# Substitutions in a minibinder against a putative adenylate kinase

The target was a putative adenylate kinase from Natronomonas pharaonis.

Target sequence: MRVAVTGTPGTGKTTATEAVETALDVIHLNERIREEGLDAGRDEERDSLVADLDAVEAALAGEDDALIESHLAHHVDADRVVVLRCRPDILQERLVDRGEPAAKAAENAEAEALDVVLSEAVAEHGRESVYEIDTTEASPSAVAEAIEAVIDGERAPAVGTVDFTEHL

Starting binder sequence: RTIEQLERILEKIGRHLLERILGIDVSDMSPSEIITAAIYGLSDEQKAKLRRRNQILFDRFQRLAAEWQALRQ

Structure prediction before any mutation:
């Protein structure tokens, strides 16, 4: 079984995934992309690397029992897709505090308010495979417990449970 | 919500719907033109595409547009 953990950068995917207790192989996809050169070049305007999604899927071949974490994880084949959400003002502050340029942090906050990652996950996997989790008021351990419930089949699919359009 | 706040939200959502989902070049459009095109200027085929790609955001956009229209009357 493959479970993807995705969300806009800043929603806490890595911290929560590291706290998950599971028999699945935990894959931090952004690290694998860097280490194995699975990029399609650099976005010069944003000074960032663009993932080569075909190369990513090929590198994941045979990973059948995995928990895959990345802001891109919803672009790979998965049985269940967890979409972490975070209030855009909190998300933006976290990104700036991590050293992200203000313009890039603002873009990510706007993308979160526009449901970009959620909508991509639903379009690619269907509503019945998507598990929206609001992390705004949750500790990393509470988020990890929610992810474990998805893995164990104890939590139902959910989309559209948060509305952040007021932050636009 | 004020009319100004609604128009800011409608323009940002409308820009996303037109540009990122429908692939329409909006770089030369004013905020008012974007709002008008997204509320009144969509074909049935374009609306169907928006519902397939982001039903949640499109439904929210339509409710905000109705609120904006009511406040202007």
């Amino acid at each position: 079984m493959r479970v993807a953990v995705t969300g806009t950068p800043g929603t806490g995917k890595t911290t929560a995934t590291e706290a998950v207790e599971t028999a699945l192989d935990v894959i931090h996809l952004n690290e694998r992309i860097r280490e194995e050169g699975l990029d399609a070049g650099r976005d010069e305007e944003r000074d960032s690397l663009v993932a080569d999604l075909d190369a990513v899927e090929a590198a994941l071949a045979g990973e059948d029992d995995a928990l895959i974490e990345s802001h891109l994880a919803h672009h790979v084949d998965a049985d269940r897709v967890v979409v972490l959400r975070c209030r855009p003002d909190i998300l933006q502050e976290r990104l700036v505090d991590r050293g992200e340029p203000a313009a890039k942090a603002a873009e990510n906050a706007e993308a979160e308010a526009l449901d970009v990652v959620l909508s991509e996950a639903v379009a690619e996997h269907g509503r019945e495979s998507v598990y929206e989790i609001d992390t705004t008021e949750a500790s990393p351990s509470a988020v990890a417990e929610a992810i474990e419930a998805v893995i164990d089949g104890e939590r139902a699919p959910a989309v559209g449970t948060v509305d952040f359009t007021e932050h636009l | 919500r004020t009319i100004e706040q609604l128009e800011r939200i409608l323009e940002k959502i409308g820009r996303h719907l037109l540009e990122r989902i429908l692939g329409i070049d909006v770089s030369d459009m004013s905020p008012s033109e974007i709002i008008t095109a997204a509320i009144y200027g969509l074909s049935d085929e374009q609306k169907a595409k928006l519902r397939r790609r982001n039903q949640i955001l499109f439904d929210r956009f339509q409710r905000l547009a109705a609120e904006w229209q009511a406040l202007r009357q």

Every structure and outcome here came from computing and comparing predicted complexes, and none was measured.

1. Changing binder arginine 60 to tyrosine put the design far behind the starting binder in the prediction. From helix 4, the arginine had formed salt bridges with target Asp115 and Asp163 and a hydrogen bond to the backbone of Val162. The tyrosine lay against target Val116 and Glu120 instead, with the binder in a different pose. A neutral ring cannot pair with carboxylates as arginine does, so the substitution probably removed an anchor. It was dropped.

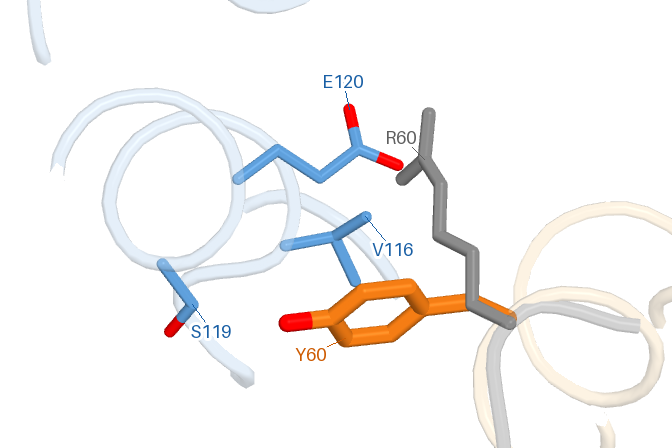
Arginine 60 to tyrosine, with the old binder laid onto the new pose, the old side chain in gray, the new one in orange, and target Val116, Ser119 and Glu120 in blue. Only one of the repeated predictions is pictured each time, with dashes for its possible hydrogen bonds; some don't hold up in repeat predictions, and the text doesn't count them.

2. Binder arginine 1 to threonine left the modelled interface about as good as before. The terminal arginine had only grazed target Glu166, and threonine made no lasting contact, suggesting that this pair of opposite charges mattered little. The starting binder remained the best design so far.

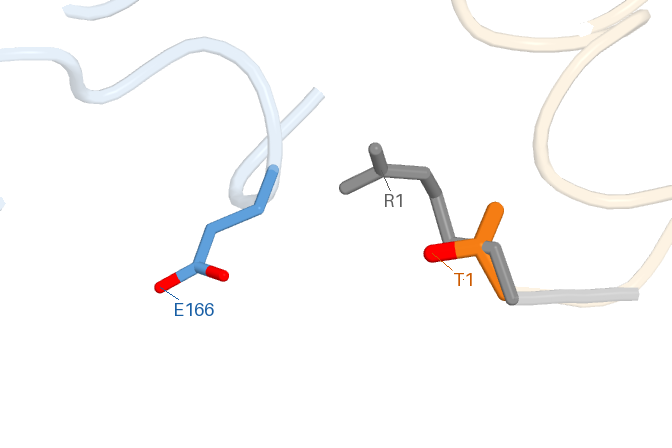
Binder arginine 1 to threonine, shown with target Glu166.

3. The substitution of binder histidine 16 to isoleucine was predicted to impair binding severely. The histidine, in helix 1, had rested on target Leu114. With isoleucine the binder could not be placed reliably, so there were no new contacts to interpret. A branched aliphatic side chain may have been a poor replacement for the flat, polar ring. Histidine stayed.

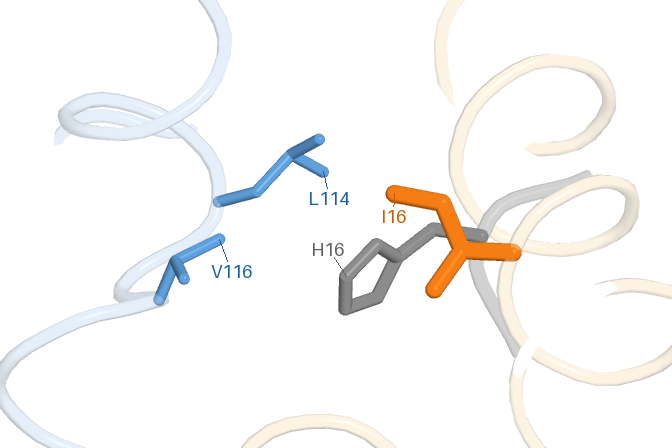
Binder histidine 16 to isoleucine, with target Leu114 and Val116.

4. A design combining binder lysine 12 to arginine, methionine 29 to tryptophan and arginine 60 to lysine came out slightly ahead in the prediction. In helix 1, Arg12 kept the packing and backbone hydrogen bond with target Leu168 but lacked the lysine's salt bridge to Glu110. Loop position 29 had no stable target contact before or after. Lys60 lost the salt bridge to target Asp163 but still lay against it, and retained the Asp115 salt bridge and Val162 hydrogen bond. Binder Ile9 also gained packing against target Thr165. Lysine preserved much of what tyrosine had lost at position 60, but no single substitution could be credited with the gain. All three were carried forward.

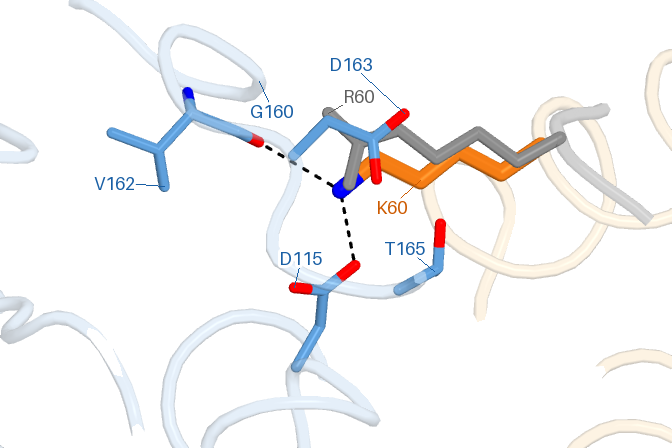
Binder arginine 60 to lysine, with target Asp115, Gly160, Val162, Asp163 and Thr165.

5. The modelled interface deteriorated sharply on changing binder arginine 12 to methionine. Methionine lay against target Glu110 and Leu168, but its side chain could not donate the hydrogen bond to the Leu168 backbone. Binder Ile9 and Ile13 lost contact with target Thr165, and binder Lys60 lost its hydrogen bond to Val162. New packing of binder Ile56 against target Asp115 and a salt bridge from Lys60 to target Asp163 did not compensate. Position 12 apparently needed a positive, hydrogen-bonding tip as well as length, and arginine was retained.

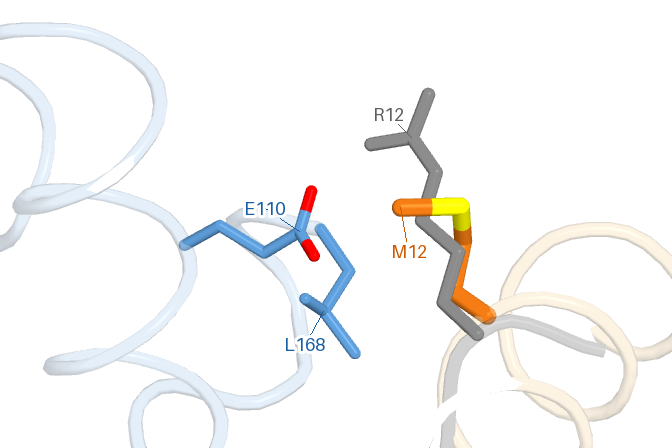
Binder arginine 12 to methionine, with target Glu110 and Leu168.

6. Binder glutamine 55 to glutamate was predicted to improve binding. The glutamine, in helix 4, had only brushed target Arg127, whereas glutamate formed a salt bridge with it and also packed against Val122. Because the two side chains are nearly the same size, the added negative charge was the likely cause. This became the best design so far.

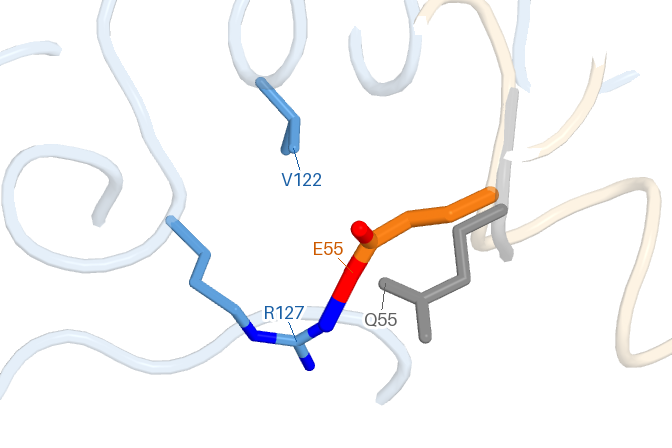
Binder glutamine 55 to glutamate, with target Val122 and Arg127.

7. Together, binder arginine 1 to asparagine, arginine 53 to histidine and isoleucine 56 to arginine came out far behind in the prediction. Position 1 still had no regular partner, while His53 in helix 3 settled against target Ala123. In helix 4, Ile56 had covered the hydrophobic target residues Leu118 and Val159. Arg56 instead made salt bridges to Asp115 and Asp163 and a hydrogen bond to the Val162 backbone, the site already used by binder Lys60. The pose shifted: binder His16 gained contacts with target Leu114 and Val116, and binder Arg20 paired with Glu120, but Ile9, Arg12 and Ile13 in helix 1 each lost an interaction. Trading hydrophobic packing for more charge at an occupied site may have been costly, though Arg56 was never tested alone. None of the three was kept.

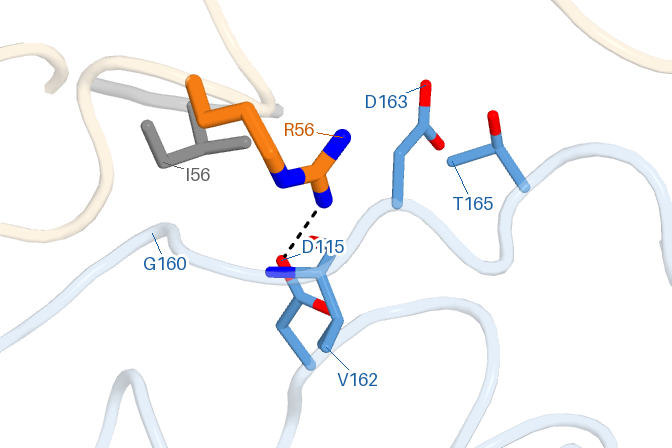
Binder isoleucine 56 to arginine, with the old binder overlaid on the new pose and target Asp115, Gly160, Val162, Asp163 and Thr165 drawn.

8. With binder aspartate 59 to phenylalanine, the modelled interface improved slightly. Neither side chain at this helix 4 position consistently reached the target, so the contacts did not explain the gain. Phenylalanine generally suits a helix better than aspartate, which might have helped indirectly. It joined the best design so far.

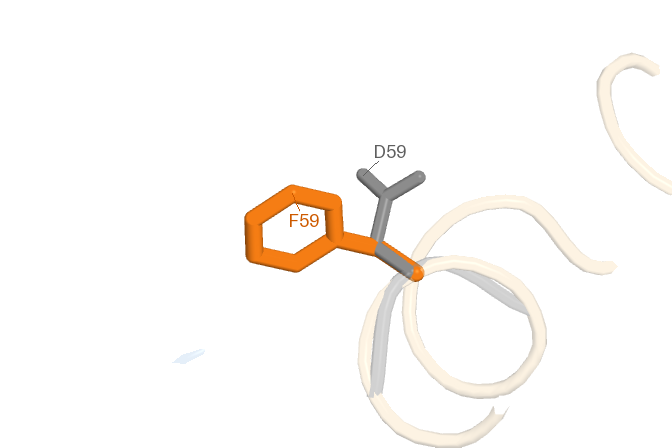
Binder aspartate 59 to phenylalanine, with no target residue close enough to draw.

9. Changing binder arginine 8 to leucine was predicted to impair binding. The arginine had reached from helix 1 to hydrogen bond with the backbone of target Leu168, which a leucine side chain cannot do. Binder Ile9 also lost its packing with target Thr165, as did Ile13 with target Leu114. Binder Arg20 no longer sat near the similarly charged target Arg46, but any relief was insufficient. As at position 12, a polar link to Leu168 seemed to help seat the helix, and Arg8 stayed.

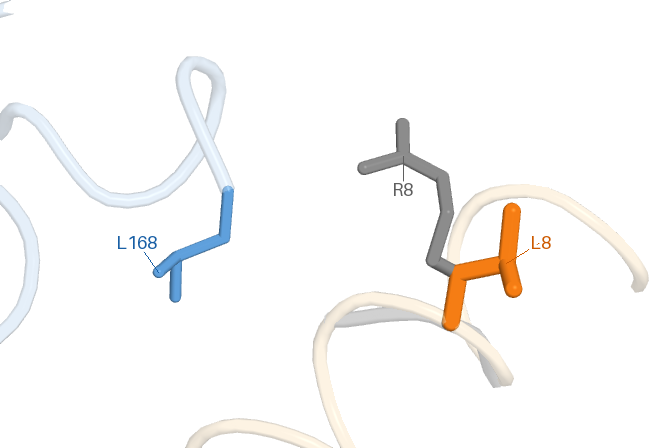
Binder arginine 8 to leucine, with target Leu168.

10. Binder glutamate 11 to alanine came out about level with the best design so far in the prediction. Unlike its helix 1 neighbor Arg12, this position did not engage the target with either side chain. The close approach of binder Arg20 to target Arg46 disappeared again, without evident benefit, and the substitution was not adopted.

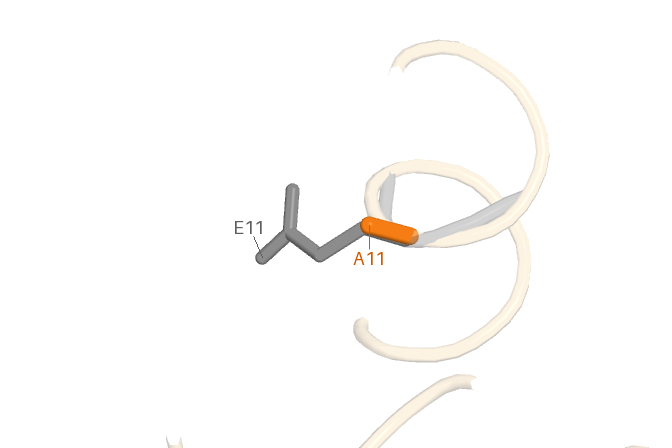
Binder glutamate 11 to alanine, with no target residue within drawing range.

11. The design with binder arginine 53 to aspartate edged slightly ahead in the prediction. Both side chains only skimmed target Ser119 and Ala123 from helix 3, so the contacts offered no explanation. One possibility was that a negative charge better suited the region around target Arg127, although no salt bridge appeared. Asp53 was carried forward.

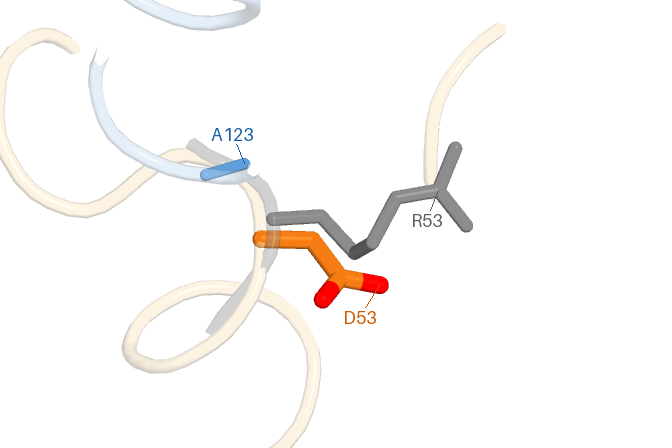
Binder arginine 53 to aspartate, with target Ala123.

12. Predicted binding was essentially unchanged by binder arginine 20 to asparagine. Neither residue held a persistent target contact from helix 1 in this comparison. Arg20 had approached target Arg46 in some earlier models, but the result suggested that any repulsion was minor. Arginine remained.

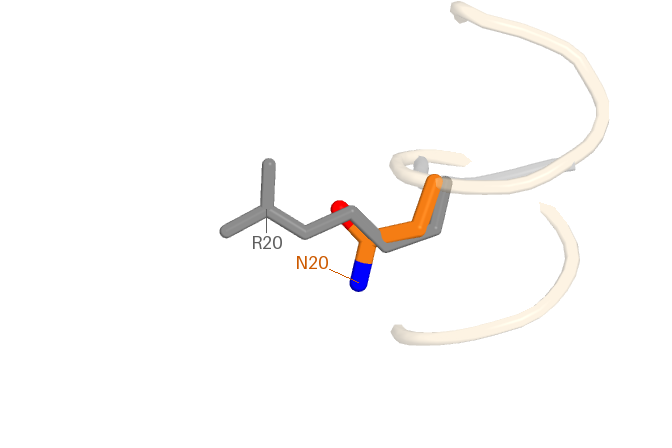
Binder arginine 20 to asparagine, with no target residue near enough to show.

13. Binder isoleucine 3 to leucine made no appreciable difference in the prediction. Neither isomer, early in helix 1, engaged the target. Binder Ile9 lost its packing with target Leu168, and Ile13 with target Leu114, which suggested that these particular contacts could lapse at little cost. The substitution was set aside.

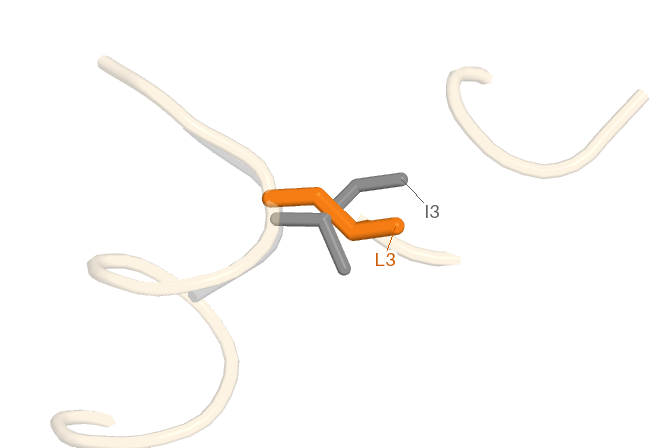
Binder isoleucine 3 to leucine, with no target residue close enough to appear.

14. The modelled interface improved slightly with binder asparagine 54 to alanine. The asparagine, in the loop before helix 4, had hydrogen bonded to target Ser119, which alanine only grazed. Losing a bond did not explain a gain, though an exposed hydrogen bond can be worth little when water competes for both partners. Alanine was kept.

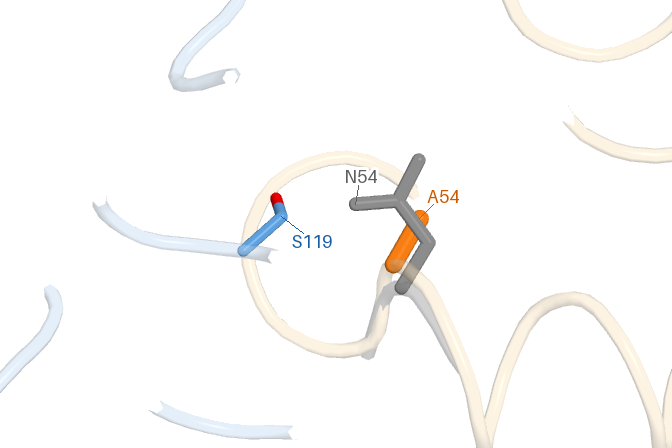
Binder asparagine 54 to alanine, with target Ser119.

Design 14 was the best overall and came out far ahead of the start, with a confidently predicted interface. It carried Arg12, Trp29, Asp53, Ala54, Glu55, Phe59 and Lys60 as substitutions.

Final binder sequence: RTIEQLERILERIGRHLLERILGIDVSDWSPSEIITAAIYGLSDEQKAKLRRDAEILFFKFQRLAAEWQALRQ

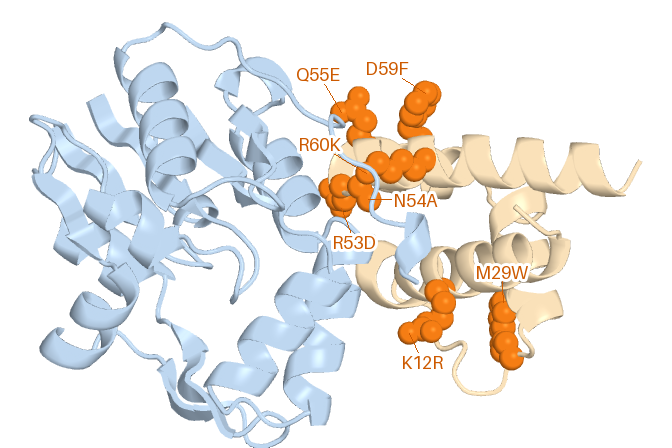
The final complex, with the target in pale blue, the binder in pale orange and side chains that differ from the start as orange spheres.

The predictions favored an interface carried by binder helices 1 and 4. On helix 1, that meant hydrophobic Ile9 and Ile13 against target Thr165 and Leu168, with Ile13 and the His16 ring against Leu114. Long, basic hydrogen bond donors were preferred at positions 8 and 12. Both had bonded to the target Leu168 backbone, although the final model lacked those bonds and showed Arg12 paired with target Glu110.

On helix 4, they favored an acidic residue at 55 for target Arg127, hydrophobic side chains at 56 for Leu118 and Val159 and at 57 for Leu114, and lysine or arginine at 60 for Asp115, Asp163 and the Val162 backbone, even with target Arg85 nearby. Binder positions 9, 13 and 57 were never varied, so their roles rested on modelled contacts alone. Asp53, Ala54 and Phe59 brought small gains without clear causes.

The predictions argued against tyrosine at binder position 60, isoleucine at 16, leucine at 8 and methionine at 12, and, less certainly, against replacing the hydrophobic side chain at 56 with arginine.